Q: The target is large ribosomal subunit protein uL18 from Hyphomonas neptunium.

Target sequence: MKTSREKLQRRAQRVRTKLRRVAEGRPRLSVSRSHKNISVQIIDDEKGITLASASTLEKEVIASAKSSGNVEAAALVGKAIAERAKKAGVEDVVFDRGGYMFHGRVKALADAAREGGLKF

Starting nanobody, numbered sequentially along its chain: EVQLQASGGGLVQAGGSLRLSCAASRSIFRYLSMGWYRQAPGKQRELVASIFRSGATFYPDSVKGRFAISRDNAENTVYLQMNSLKPEDTAVYYCNTFGDDGKTFWGQGTQVTVSS

The two are predicted to dock like this:
């Protein structure tokens, strides 16, 4: 029987394989999630560097939010990464949800990033 | 579907202030957040303020400390107080709602013009 971690890794691999087909040299907006936190990075895979990042671990990002583990906190991270991407000169990205389903906190982060000006 | 009406724009000299209002046709507490955006000619629409259901706020660095978002749930209205205005703040300002289902609804914009 496959573990929950092995299932997540298999989903993440399938997502990344599809992303390679459509990326066309754009940076990747990569999501990492735990029970209590969500983080995001904009990664230049060709140079192997992170261009921008944001996380619920950053006090200034979630400000007075009640929890780091809810959709409100995820939306705050989404707005922050959009701002930081603009400062880094990044507008167009390819969204990499990893092995996570596109709902809940992952969806809230993505939707807020789009509302904040990222294109994907 | 909510209907949003933004108002309070106008012409103001640099260093001045304006207060924008966004009246909603229904209760605003049901949305995850409400926000103010602006779009200058030839530019991408950009976020300038958000206020969440919990009262948490977000501002990009370009307006932080100068703009303040607030709300009045009894009046179903969200406000944007804009202080220390600069010519770079000249744009059409829009308000929106943002649901936890990812749906957004936009109001019509109000023009803000800041002269030097």
């Amino acid at each position: 029987m496959k573990t929950s971690r092995e299932k997540l890794q298999r989903r993440a691999q399938r997502v990344r394989t599809k992303l390679r087909r459509v990326a066309e040299g754009r940076p990747r907006l990569s999501v990492s999630r735990s029970h209590k936190n969500i983080s995001v990075q904009i990664i230049d895979d060709e140079k192997g560097i992170t261009l921008a990042s944001a996380s619920t671990l950053e006090k200034e990002v979630i400000a007075s939010a009640k929890s780091s583990g809810n959709v409100e906190a995820a939306a705050l991270v989404g707005k922050a990464i959009a701002e930081r991407a603009k400062k880094a000169g990044v507008e167009d990205v390819v969204f990499d949800r990893g092995g996570y389903m596109f709902h809940g906190r992952v969806k809230a982060l993505a939707d807020a990033a789009r509302e904040g000006g990222l294109k994907f | 579907e909510v209907q949003l009406q933004a108002s309070g724009g106008g012409l103001v000299q640099a260093g001045g202030s304006l207060r924008l209002s966004c009246a909603a046709s229904r209760s605003i507490f049901r949305y995850l957040s409400m926000g103010w955006y602006r779009q200058a000619p030839g530019k991408q629409r950009e976020l300038v303020a958000s206020i969440f259901r919990s009262g948490a706020t977000f501002y990009p660095d370009s307006v932080k400390g100068r703009f303040a978002i607030s709300r009045d749930n009894a009046e179903n209205t969200v406000y944007l107080q804009m202080n220390s205005l600069k010519p770079e703040d000249t744009a059409v300002y829009y308000c929106n709602t943002f649901g936890d289902d990812g749906k957004t609804f936009w109001g019509q914009g109000t023009q803000v013009t800041v002269s030097s």

A: All structures and binding effects here are computed, not measured.

Q: What does F52A do in the nanobody's CDR2?

A: It is predicted to impair binding. The phenylalanine rests against E72, A75, L76 and K79 on a target helix, and the mutant cannot be placed reliably. Alanine probably leaves too much of that surface uncovered.

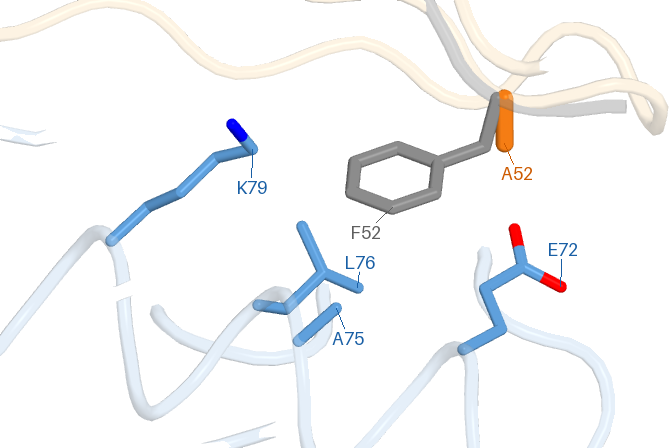
F52A overlaid on the earlier complex, with the old side chain gray, the new one orange and target E72, A75, L76 and K79 blue. These views use one predicted model apiece and draw its polar contacts as dashes; the text counts only contacts that most of the models share.

Q: And S33Y, in CDR1?

A: Predicted affinity is much lower. Serine only grazes target K79, and with tyrosine no dependable complex emerges. There may be no room for a ring here.

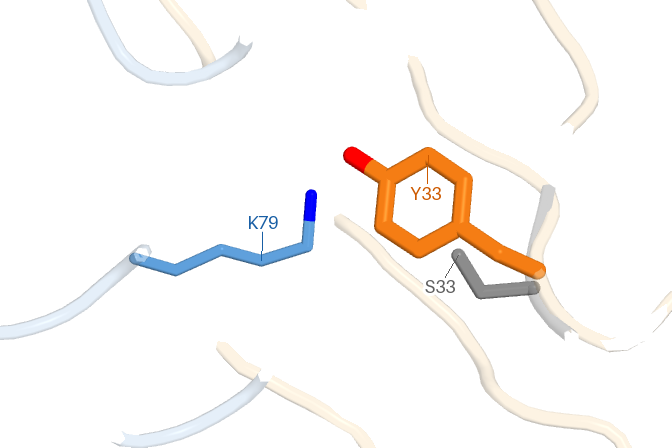
S33Y overlaid beside target K79.

Q: How does G102V fare in CDR3?

A: It underperforms badly in silico. Glycine lies at the edge of target K107 and D111, while the valine mutant has no clear placement. A branched side chain could crowd them or restrict the loop's backbone.

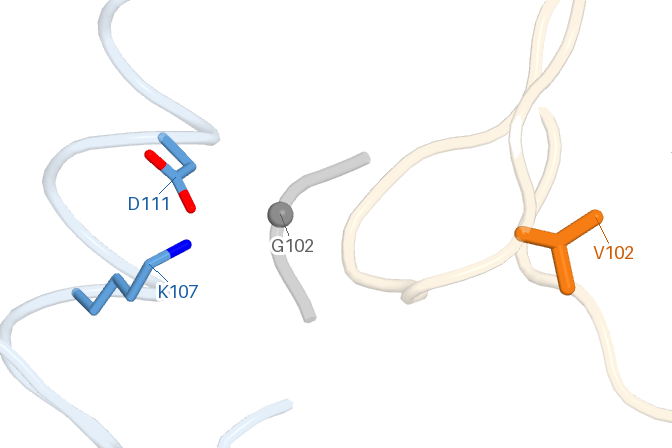
G102V overlaid near target K107 and D111.

Q: What about F98L, also in CDR3?

A: This swap is predicted to improve binding, and the mutant becomes the parent sequence, the basis for further swaps. Phenylalanine contacts target D111, A112 and E115; leucine keeps the latter two. Elsewhere, binder S54 gains a backbone hydrogen bond to target E72, and binder E46 loses its salt bridge with target K86. A smaller hydrophobic side chain may let the nanobody settle more comfortably.

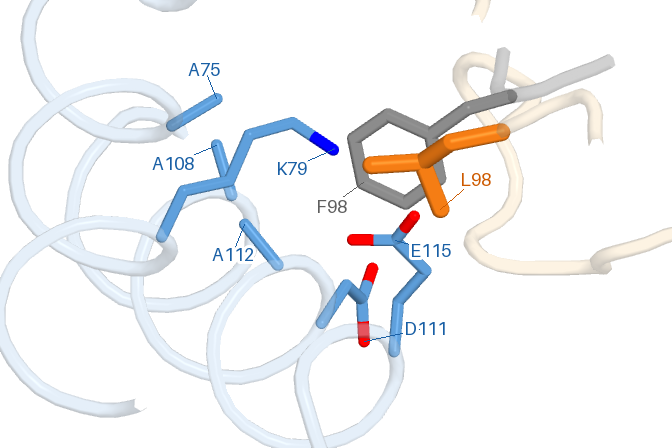
F98L among target residues including D111, A112 and E115.

Q: What happens with D100Y in the same loop?

A: The mutant is far less likely to bind, by the model. Aspartate makes only marginal contact with target K107, and tyrosine leaves the binding mode uncertain. Losing a negative charge near the lysine might matter, but so might the added bulk.

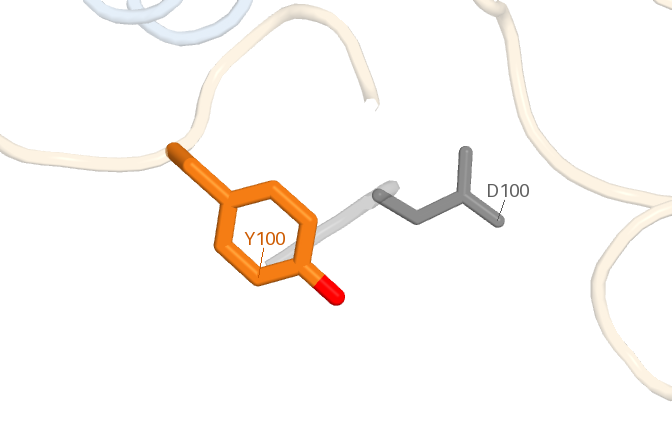
D100Y overlaid, with no target residue close enough to draw.

Q: And A56G, in CDR2?

A: Predicted affinity drops sharply. Alanine sits against S64 in a target loop, and the glycine mutant finds no convincing fit. Removing the methyl group may both cost that contact and loosen CDR2.

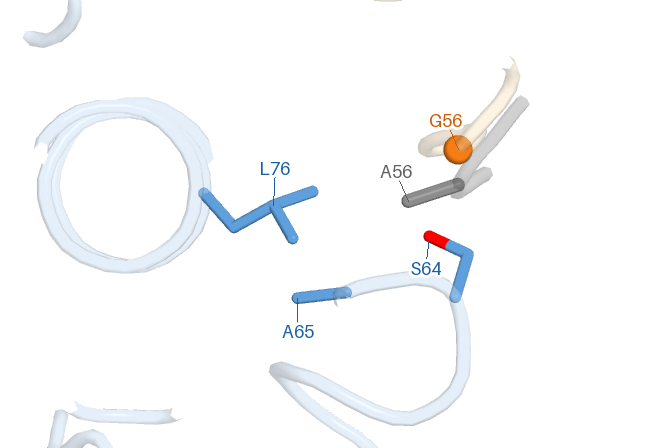
A56G with target S64, A65 and L76.

Q: What does D101S do in CDR3?

A: It is predicted to impair binding severely. Binder D101 has a backbone hydrogen bond to target K107, whereas the mutant gives no trustworthy complex. Serine could in principle make that bond too, so aspartate may contribute through charge or loop shape.

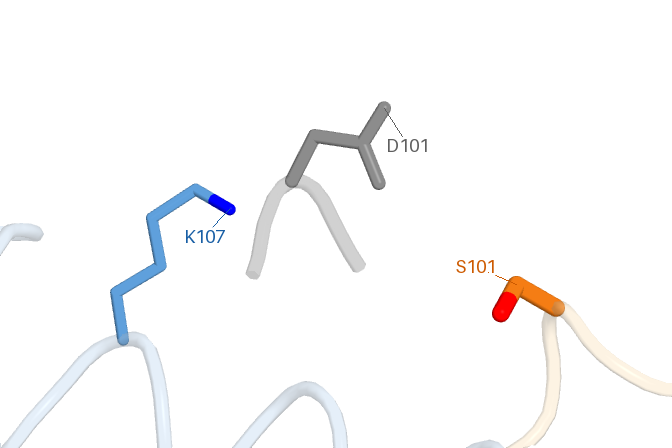
D101S overlaid beside target K107.

Q: How about R30S, in CDR1?

A: It outperforms the parent sequence in silico and takes its place, with F98L retained. Neither arginine nor serine touches the target consistently, so the contacts do not explain the gain.

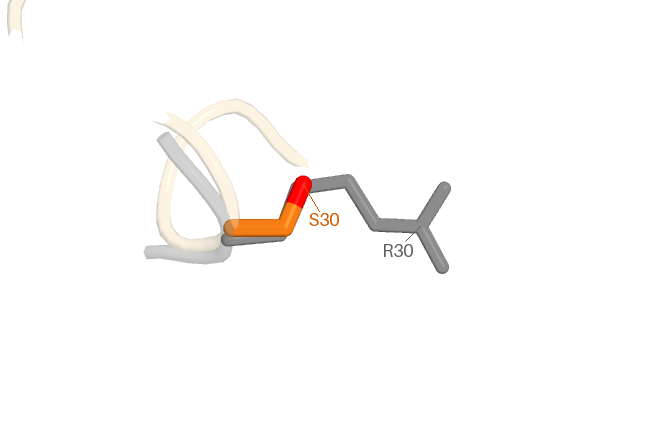
R30S, with no target residue close enough to draw.

Q: What comes of G55L in CDR2?

A: Predicted affinity is far lower. Glycine brushes target S64, and leucine makes no lasting contact. So small a loss explains little; leucine may instead suit the loop's turn poorly.

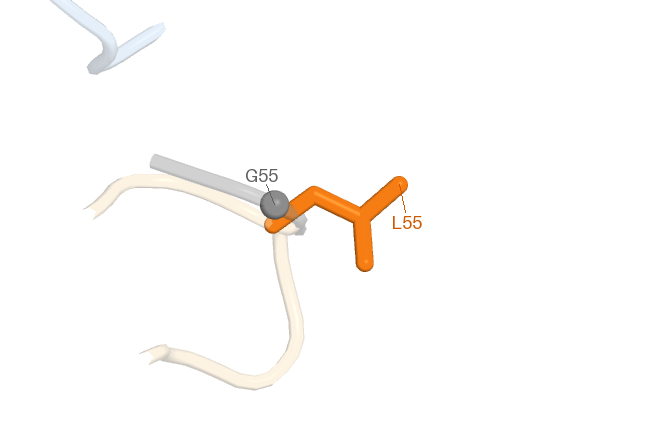
G55L, with no target residue within drawing range.

Q: And D101M?

A: By the model, binding becomes much less likely. In the current parent sequence, the aspartate only skims target K107 and D111, and methionine yields no reliable arrangement. Like serine, it removes a negative charge, and a long hydrophobic chain seems a poor match for these charged neighbours.

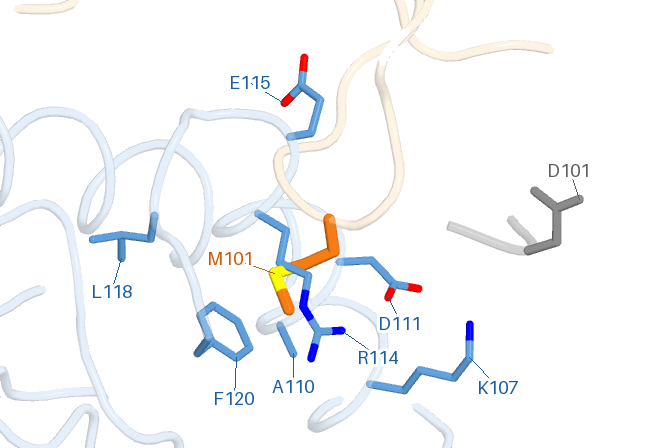
D101M overlaid near target residues including K107, D111 and R114.

Q: How does F52W compare?

A: It underperforms by a wide margin in silico. Phenylalanine's fit against target E72, A75, L76 and K79 gives way to an uncertain complex. Since alanine also falls short, this patch appears to favor a ring of about phenylalanine's size.

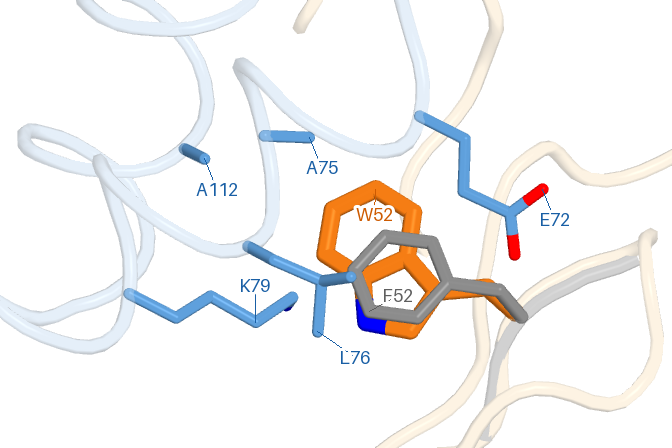
F52W overlaid on target E72, A75, L76, K79 and A112.

Q: What about N96I, at the base of CDR3?

A: A large loss of binding is predicted. Asparagine donates a hydrogen bond to target E115, and the isoleucine mutant has no well-defined position on the target. Its side chain cannot make that bond, which may leave the carboxylate covered but short of a partner.

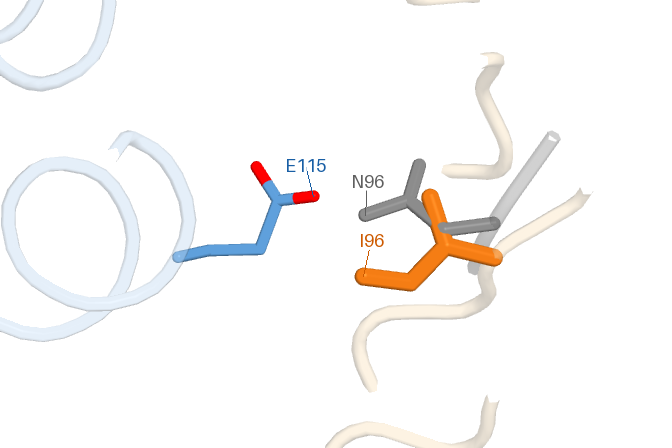
N96I with target E115.

Q: What does F58H do in CDR2?

A: Predicted affinity falls steeply. Phenylalanine lies across target L76, K79 and A80, whereas histidine forms a hydrogen bond to target E83 instead. Binder A56 also loses contact with target A65. The new polar bond apparently cannot make up for the lost hydrophobic packing.

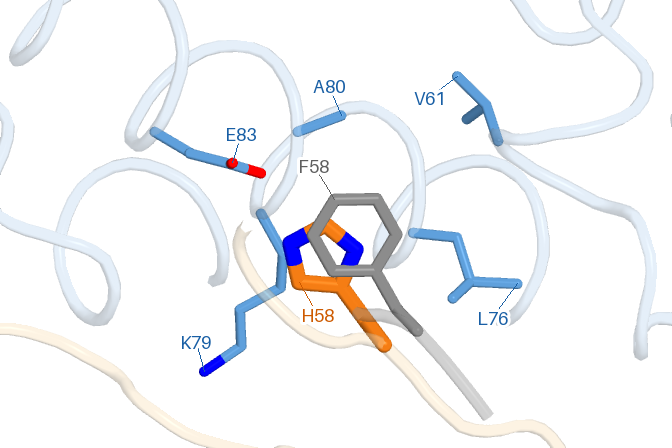
F58H with target V61, L76, K79, A80 and E83.

Q: And G102Y?

A: This mutant is much less likely to bind, by the model. Glycine has only light contact with target K107 and D111, and tyrosine leaves the docking unresolved. Together with valine, this suggests a need for glycine's small size or backbone freedom.

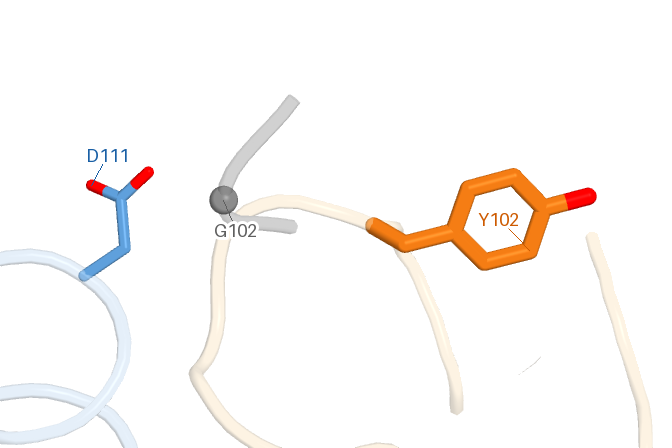
G102Y overlaid beside target D111.

Q: How does G55N fare?

A: Predicted affinity is essentially unchanged, and the parent sequence keeps its glycine. Asparagine brushes target S64 just as glycine does. It adopts glycine-like turn conformations more readily than leucine, which could explain why the two swaps differ.

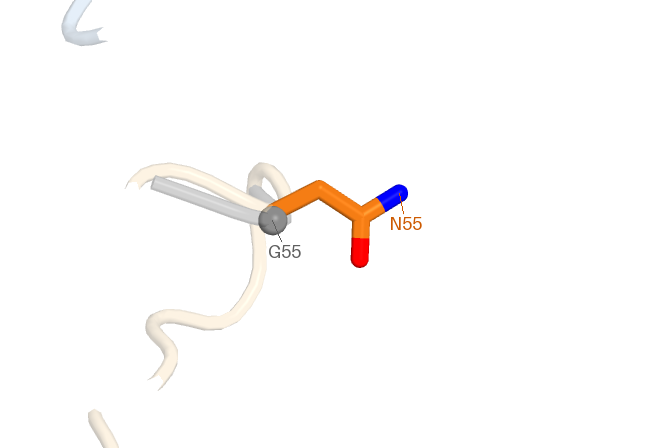
G55N, with no target residue near enough to show.

Q: What happens with S50Q in CDR2?

A: It is predicted to impair binding greatly. Serine nestles against target K79 and forms a hydrogen bond with it, while glutamine gives no credible complex. Glutamine can form such bonds too, but is probably too long for this space.

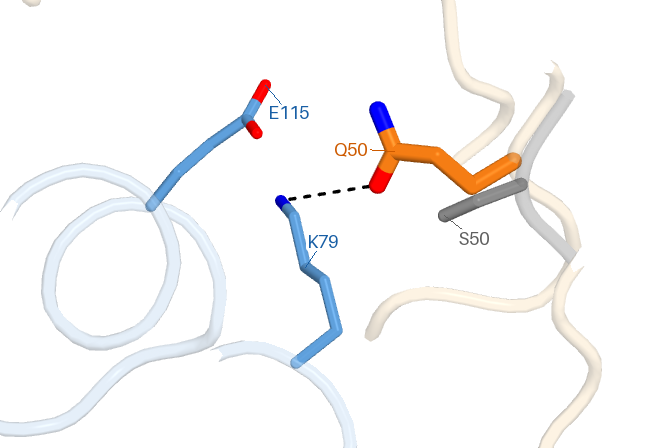
S50Q with target K79 and E115.

Q: And D101S, now with R30S present?

A: It again underperforms heavily in silico. Aspartate's faint contacts with target K107 and D111 are replaced by a backbone hydrogen bond from serine to K107, so the contacts alone do not explain the loss. The aspartate side chain seems to matter more than that bond.

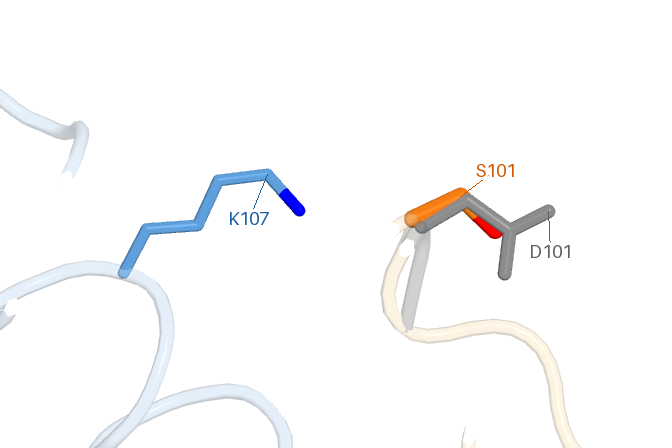
D101S with target K107.

Q: Which design is best overall?

A: The R30S/F98L mutant, which far outperforms the starting nanobody in silico, though its predicted interface carries only moderate confidence.

Final sequence: EVQLQASGGGLVQAGGSLRLSCAASRSIFSYLSMGWYRQAPGKQRELVASIFRSGATFYPDSVKGRFAISRDNAENTVYLQMNSLKPEDTAVYYCNTLGDDGKTFWGQGTQVTVSS

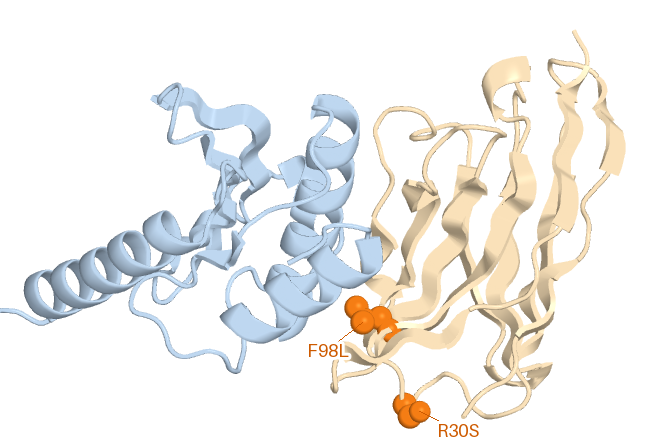
The final complex, with the target pale blue, the binder pale orange and the side chains changed from the start as orange spheres.

Q: What does this target want from a binder?

A: The predictions favor close-fitting hydrophobic side chains on two helices. Binder F52 and F58 cover the stretch from target E72 to A80, and at binder position 98, leucine is preferred to phenylalanine against target A112 and E115.

They also favor compact polar partners for the charged residues there: binder S33 and S50 form hydrogen bonds with target K79, and binder N96 with target E115. Binder Y37 and S54 add bonds to target E115 and E72 respectively, though neither is varied.

Around the edges, the model prefers the binder to keep A56, D100, D101 and G102, with glycine or asparagine at 55 and serine over arginine at 30. It disfavors extra bulk at binder positions 33, 50 and 102, shrinking or enlarging F52, removing either CDR3 aspartate, and trading F58's packing for a hydrogen bond.